# Shaping a minibinder's interface with an acyl carrier protein

The starting design is a 94-residue helical minibinder that lays its second and third helices against an acyl carrier protein from Pinirhizobacter.

Target sequence: MDRATLQVEIAAMIARDIGTDVAVVTAESSLRDLGVDSLTAVSLCMGIERQYQVQIFEPTLSRDLRVGEIVAVTLAALERRHVVDDMRPAVQAPRPRTG

Starting binder: SNYTNKVMRDAEAFIASTREVLKNISGSDLSKEDKLKVLDEHMSVLLENVYLLFKILEEEPLSEETRAQIEDLVSRLKVLHKDIKDKIAEVEAQ

Structure prediction before any mutation:
């Protein structure tokens, strides 16, 4: 998965969720500029985690977050998951820090 | 499960603690900057609680009773989210 492909896919998810033109959603767009508050951002983050089977949530989402930052964190998580999946023969459901 | 019950109890305690902060912060001796820092910290913890509860709702087999309790907690956290935002705006206007 390259960054440009991931940017396109995440921008489409955001645009669909908030009902706007995907052209408005760029890497430089902040979630505040798009009308996404921090609570809605949590729901969006979970949608991305579901789509890509990664964990990207950070407790500091109380600040304005840019789409490019979401893409970067998601890409890094995908690359980490890819390494783990290459080494793992069995399916295992991930649990955040408590499992 | 023990994990789910712990997350729920921690969310309850957080709500109660944050309600006290919201009640008392305007009259405190803290500077405007320090008041905003405290409120931002509470917002960050709120978002973590919402995330953990949403993950439990999504991933765990839950009784009807436990699901309803978690949904109630999420609803109360959403109200608290608005109240923290309103308090931040109030403090910023000082």
């Amino acid at each position: 998965m390259d960054r440009a492909t991931l940017q396109v896919e995440i921008a489409a998810m955001i645009a669909r969720d908030i009902g706007t033109d995907v052209a408005v959603v760029t890497a430089e767009s902040s979630l505040r500029d798009l009308g996404v508050d921090s609570l809605t951002a949590v729901s969006l983050c979970m949608g991305i985690e579901r789509q890509y089977q990664v964990q990207i949530f950070e407790p500091t989402l109380s600040r304005d977050l840019r789409v490019g930052e979401i893409v970067a964190v998601t890409l890094a998580a995908l690359e980490r998951r890819h390494v783990v999946d290459d080494m793992r023969p069995a399916v295992q459901a991930p649990r955040p820090r408590t499992g | 499960s023990n994990y789910t019950n712990k997350v729920m109890r921690d969310a309850e305690a957080f709500i109660a603690s944050t309600r006290e902060v919201l009640k008392n912060i305007s009259g405190s001796d803290l500077s405007k900057e320090d008041k905003l820092k405290v409120l931002d910290e509470h917002m960050s913890v709120l978002l973590e609680n919402v995330y953990l509860l949403f993950k439990i709702l999504e991933e765990e087999p839950l009784s009807e009773e436990t699901r309803a309790q978690i949904e109630d907690l999420v609803s109360r956290l959403k109200v608290l989210h608005k109240d923290i935002k309103d308090k931040i705006a109030e403090v910023e206007a000082q």

Binder helix 2 runs along the target helix spanning S38 to R50. The binder's L47, V50, Y51 and F54 cover a hydrophobic strip formed by target L39, V42 and M46. At one end, binder K55 and E58 form salt bridges with target E49 and R50. At the other, K78 and H81 from binder helix 3 meet target L39. All structures and binding effects described here come from computation, with nothing measured in the lab.

## The central strip and its borders

Candidate 1 introduces A16P and E48L into the binder. A16, in helix 1, has no lasting target contact, while E48 only grazes the target's loop residues F57 and P59. The candidate is predicted to bind better than the start. L48 now rests on target P59, whose nonpolar ring plausibly suits leucine better than a carboxylate. P16 makes no steady contact, though its contribution cannot be separated out. Both mutations carry forward into the current lead.

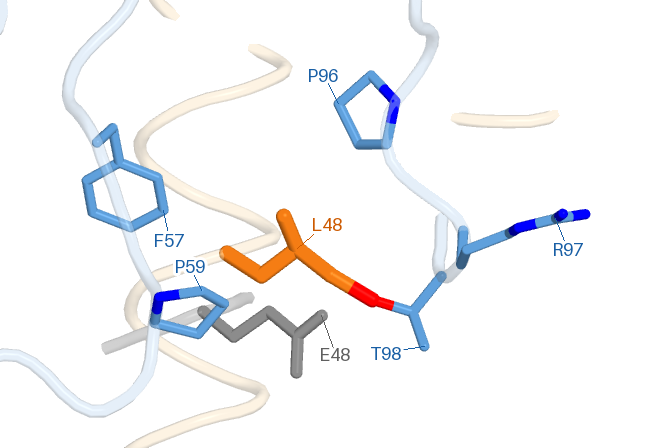
E48L beside target F57 and P59, with the old side chain in gray, the new one in orange and target residues in blue. Only one of the repeated predictions is pictured each time, with dashes for its possible hydrogen bonds; only those that persist from model to model count as bonds in the text.

Candidate 2 pairs L48I with E58S, changing the leucine on target P59 and the glutamate bridged to target R50. Predicted binding is far worse than the current lead's. I48 touches both target F57 and P59, but S58 merely brushes target M46. Since the loop contact survives, the missing salt bridge is the likelier cause.

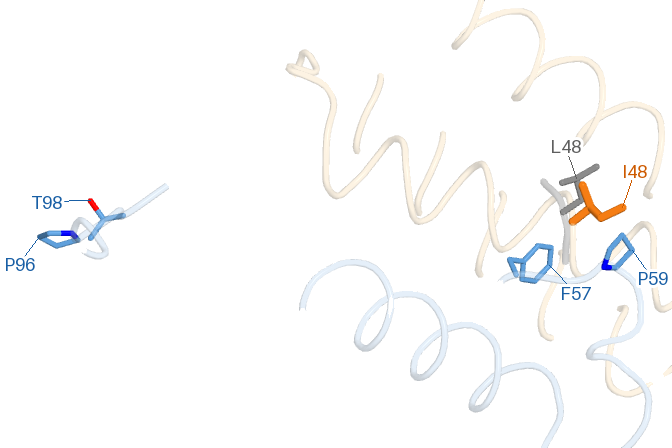
L48I next to target F57 and P59.

Candidate 3 carries L47K and Y51R. In the current lead, L47 sits against target S38 and V42, while Y51 contacts target V42, M46, E49 and F57 and hydrogen-bonds to that glutamate. This pair is predicted to bind far worse. No reliable bound arrangement emerges, so new contacts cannot be assigned. Two positive charges are probably hard to accommodate on this largely nonpolar surface.

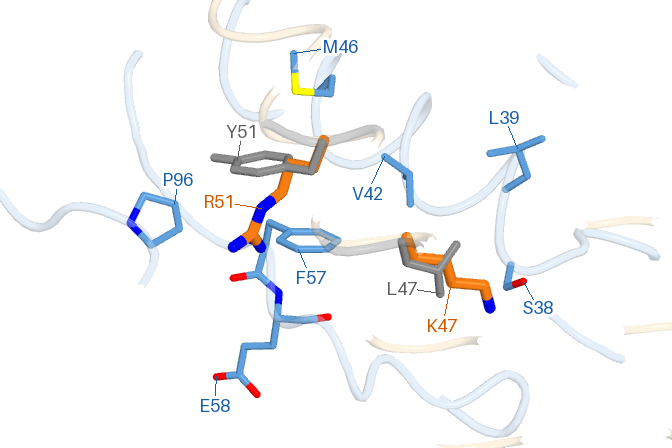
L47K and Y51R overlaid on the earlier design's pose, near target S38, V42, M46 and F57.

Candidate 4 combines Y51R, at the same central tyrosine, with K6R at a helix 1 site without steady target contact. It is predicted to bind much worse. R51 forms a salt bridge with target E49 and touches target F57, but no longer covers target V42 or M46. Binder K55 also leaves target M46, while binder H81 and K85 gain contact with target D37. The new charge pair seems a poor trade for the aromatic ring's packing.

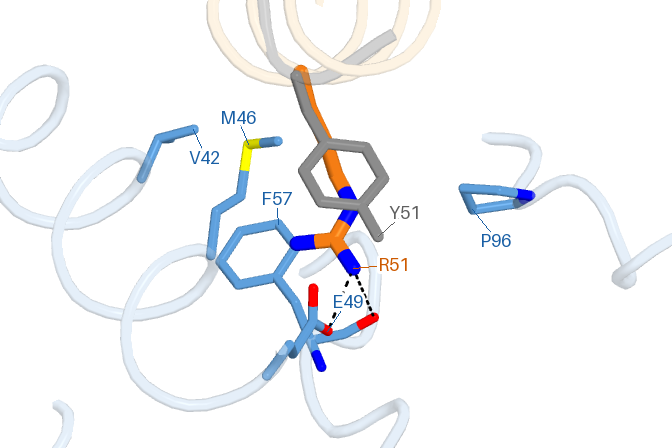
Y51R among target V42, M46, E49 and F57.

In candidate 5, the mutations are S44G and V50T. S44 rests on target P59 and hydrogen-bonds to its backbone, and V50 touches target L39. Modelled binding gets worse. G44 loses the hydrogen bond and most of the contact, while T50 stays on target L39. The lost bond, glycine's flexibility in a helix and a hydroxyl beside leucine could each contribute.

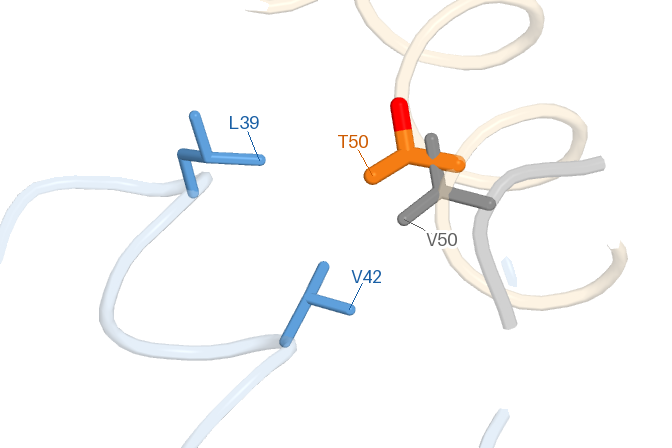
V50T beside target L39 and V42.

Candidate 6 makes K55V and E58A. K55 lies across target M46 and pairs with target E49, and E58 pairs with target R50. The result is a large drop in predicted binding. V55 keeps the methionine contact, A58 hardly reaches the target, and both salt bridges disappear. This end of the interface appears to need complementary charges as well as packing.

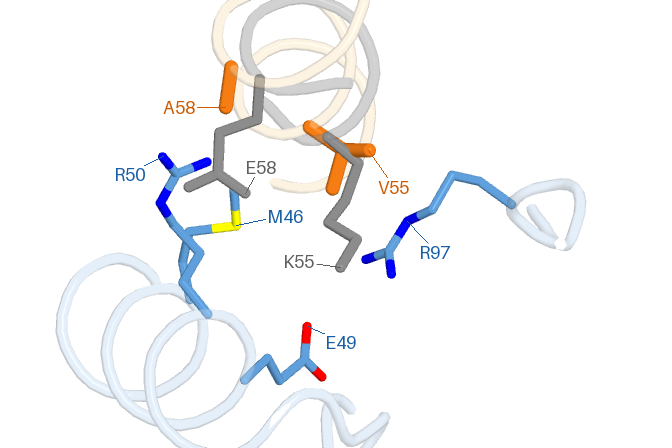
K55V and E58A facing target M46, E49 and R50.

Candidate 7 brings Y51W to the tyrosine between target V42, M46, E49 and F57, and L52N to a leucine that skims target P96. It is predicted to bind far worse. W51 keeps the tyrosine's neighbours and adds target C45, but lacks the hydrogen bond to target E49. N52 has no steady contact. The lost bond or the bulkier ring may be responsible, as may asparagine's poor fit in helices.

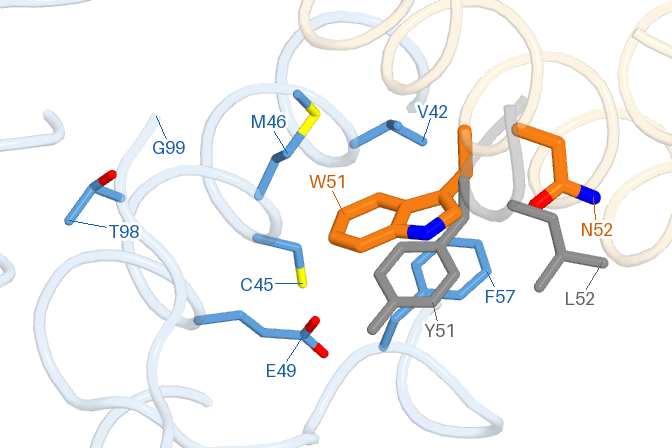
Y51W and L52N with target V42, C45, M46, E49 and F57.

Candidate 8 uses L47E and Y51E, replacing the residues that together cover target S38, V42, M46, E49 and F57. Predicted binding falls sharply, and the binder has no dependable placement. Acids fare as the bases did here, which suggests that burying charge of either sign is costly.

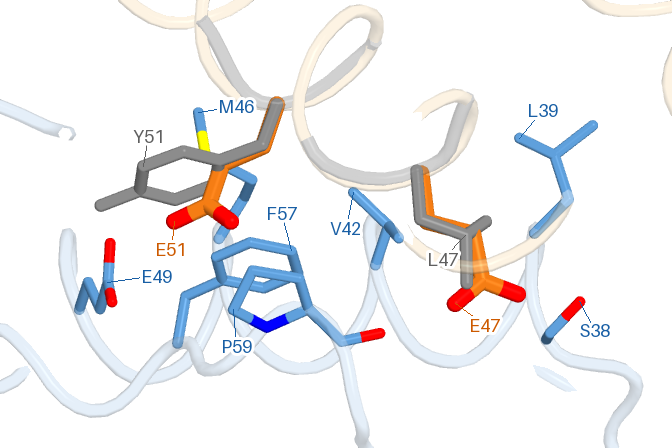
L47E and Y51E overlaid on the earlier design's pose, near target V42, M46, E49 and F57.

Candidate 9 joins L47E to E58F, altering the leucine on target S38 and V42 and the partner of target R50. It too is predicted to bind far worse, with a complex too uncertain to interpret. Keeping binder Y51 is apparently not enough when a hydrophobic contact becomes charged and a salt-bridging acid is removed.

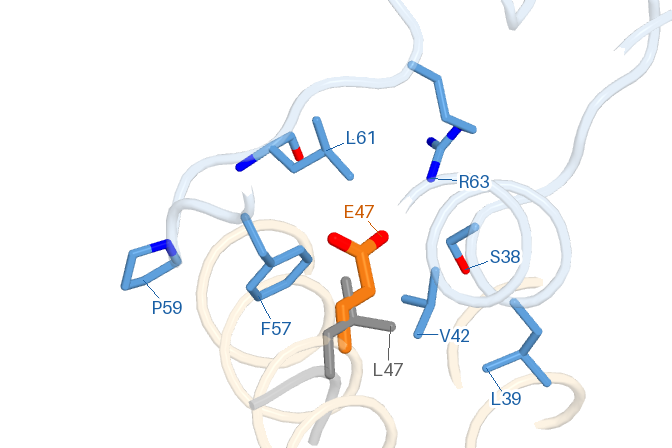
L47E near target S38, L39, V42 and F57.

## Around target M46 and R50

Candidate 10 has F14H and F54K. F14, in helix 1, has no stable target contact, while F54 lies on target V42 and M46. The candidate is predicted to bind better. K54 keeps contact with target M46 and adds a hydrogen bond to target S43. Binder L47 also picks up target L39, while binder L48 leaves target P59.

Lysine may suit this border because its carbon chain can lie on methionine while its amino group reaches serine. An indirect effect of H14 remains possible. Both mutations join A16P and E48L in the current lead.

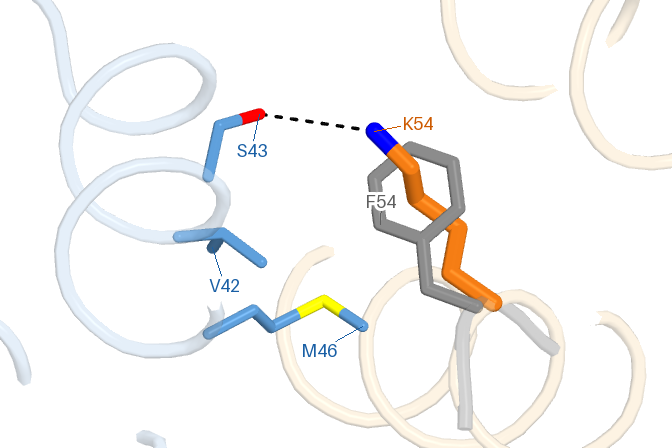
F54K beside target V42, S43 and M46.

Candidate 11 adds E58K and K78R to this lead, where E58 pairs with target R50 and K78 leans on target L39. It is predicted to bind worse. R78 retains the leucine contact, but K58 scarcely meets target R50, and binder K55 loses its hold on target M46 and E49. The charge reversal probably disturbs both neighbouring salt bridges.

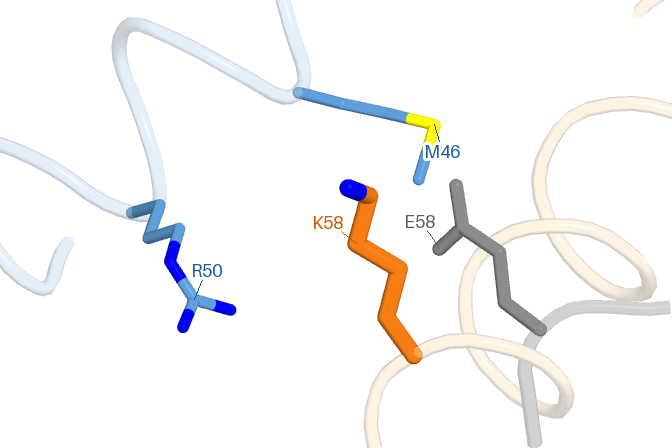
E58K facing target M46 and R50.

Candidate 12 couples E58K with K85G, changing the salt-bridge partners of target R50 and D37, respectively. The prediction is again for worse binding. K58 puts a positive charge near target R50, G85 has no steady contact, and binder K55 loses its bridge to target E49. Weaker charge pairing at both ends is a reasonable explanation.

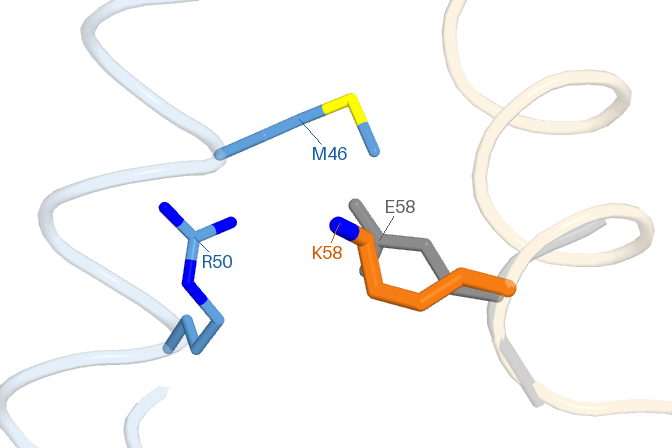
E58K with target M46 and R50.

## The flanking loops and the helix between them

Candidate 13 contains L48M and K78R. In the current lead, L48 touches target F57 and K78 touches target L39. Predicted binding is essentially unchanged, so neither mutation is kept. M48 spans target F57 and P59, and R78 remains on target L39. Arginine's apparent tolerance here points toward E58K as the liability in candidate 11.

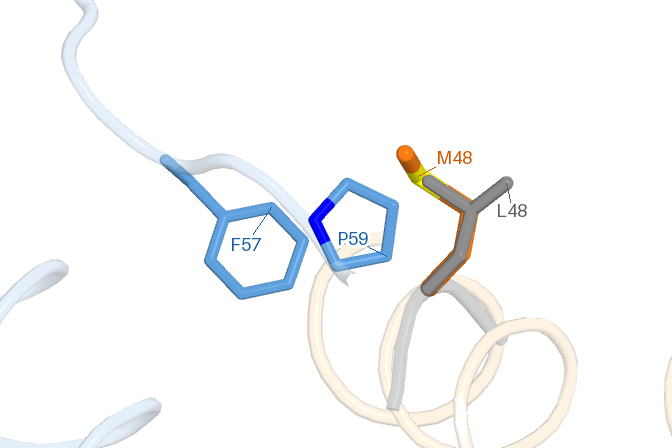
L48M against target F57 and P59.

Candidate 14 combines L47D and K54I. L47 covers target S38, L39 and V42, while K54 bonds to target S43 and rests on target M46. The pair is predicted to bind far worse. D47 hydrogen-bonds to target S38 and still touches target V42, but loses target L39. I54 keeps only the methionine contact, and binder S44 loses its bond to target P59. The new hydrogen bond probably cannot repay those losses and the cost of a carboxylate beside valine.

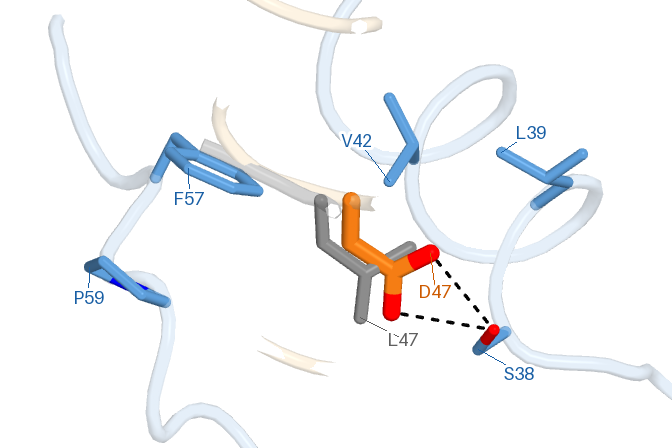
L47D near target S38, L39 and V42.

Candidate 15 makes Y51W and K85F, replacing the central tyrosine bonded to target E49 and the lysine paired with target D37. Modelled binding is much worse, and no trustworthy pose is available to explain it. Both tryptophan candidates do poorly, which suggests a preference for tyrosine, although each carries a second mutation.

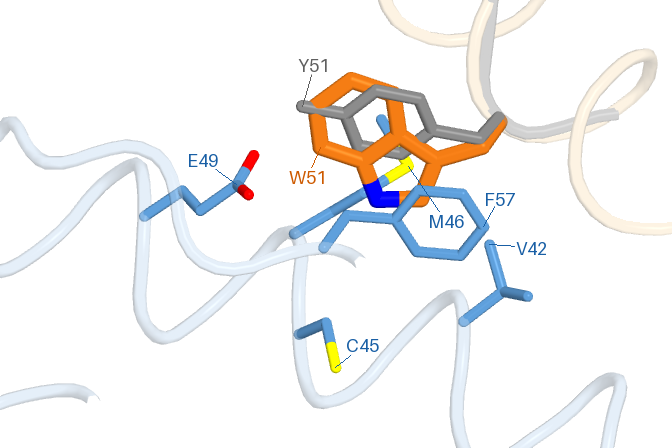
Y51W overlaid on the earlier design's pose, among target V42, C45, M46, E49 and F57.

Candidate 16 pairs E58D with H81V. E58 bridges to target R50, while H81 touches target D37 and L39 and hydrogen-bonds to target S38 and the L39 backbone. This candidate is predicted to bind far worse, and its placement is unresolved. Valine's side chain cannot make histidine's hydrogen bonds, and aspartate has less reach than glutamate, so either could matter.

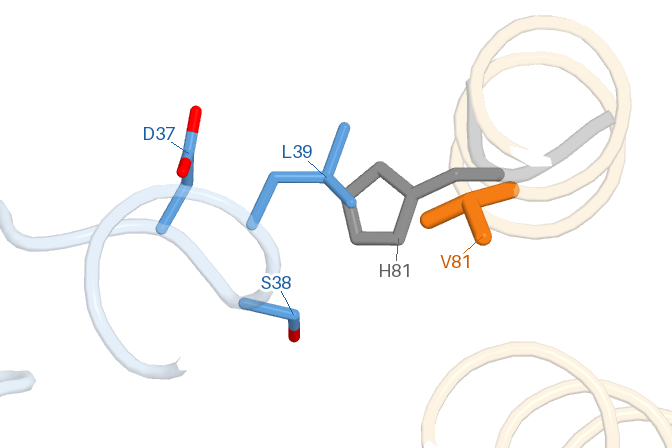
H81V beside target D37, S38 and L39.

Candidate 17 introduces S44H and K55Y. S44 bonds to the backbone of target P59, and K55 engages target M46 and E49. Predicted binding suffers badly. H44 only grazes target S62, while Y55 keeps the methionine contact without the salt bridge. Larger rings seem unable to stand in for these specific polar interactions.

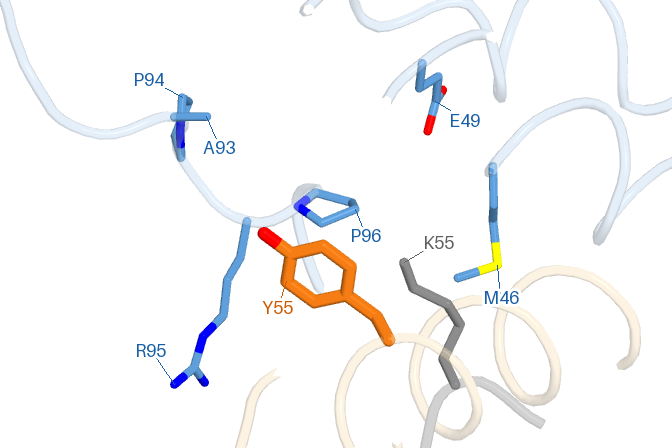
K55Y near target M46 and E49.

Candidate 18 reverses two charges with E58R and K78D, at residues that contact target R50 and L39, respectively. It is predicted to bind far worse. R58 sits near the like-charged target R50, and D78 hardly reaches target L39. Binder K54 loses its bond to target S43, and binder K55 loses target M46 and E49. Repulsion and reduced packing may together unsettle the wider interface.

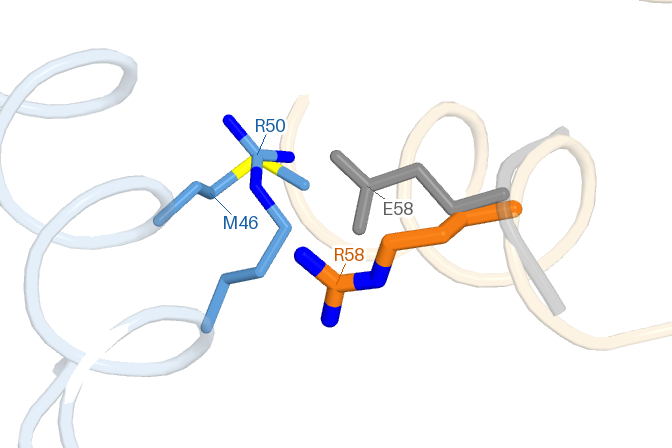
E58R facing target M46 and R50.

## The interface as a whole

The best design is candidate 10, carrying F14H, A16P, E48L and F54K. It is predicted to bind far better than the start, and its interface is modelled with confidence.

Final binder: SNYTNKVMRDAEAHIPSTREVLKNISGSDLSKEDKLKVLDEHMSVLLLNVYLLKKILEEEPLSEETRAQIEDLVSRLKVLHKDIKDKIAEVEAQ

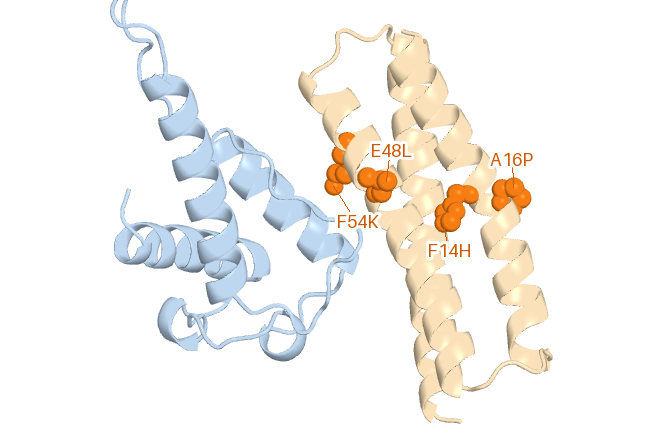
The whole final complex, with the target in pale blue, the binder in pale orange and side chains that differ from the start as orange spheres.

The predictions favor an uncharged centre on the binder: leucine at 47 and valine at 50 around target L39, and tyrosine at 51 covering target V42, M46 and F57 while bonding to target E49. At binder position 48, leucine or methionine appears to suit the target's nonpolar loop residues.

Around that centre, they favor matched polar partners. Binder K55, E58 and K85 pair with target E49, R50 and D37, respectively. Binder S44, K54 and H81 hydrogen-bond to the target's P59 backbone, S43 and S38, and a long lysine or arginine at binder position 78 rests on target L39.

Because the mutations come in pairs, these individual preferences are inferences. With that limit, the predictions argue against charge at binder positions 47 and 51, tryptophan at 51, replacing the glutamate that faces target R50, and giving up the surrounding hydrogen bonds and salt bridges for extra hydrophobic bulk.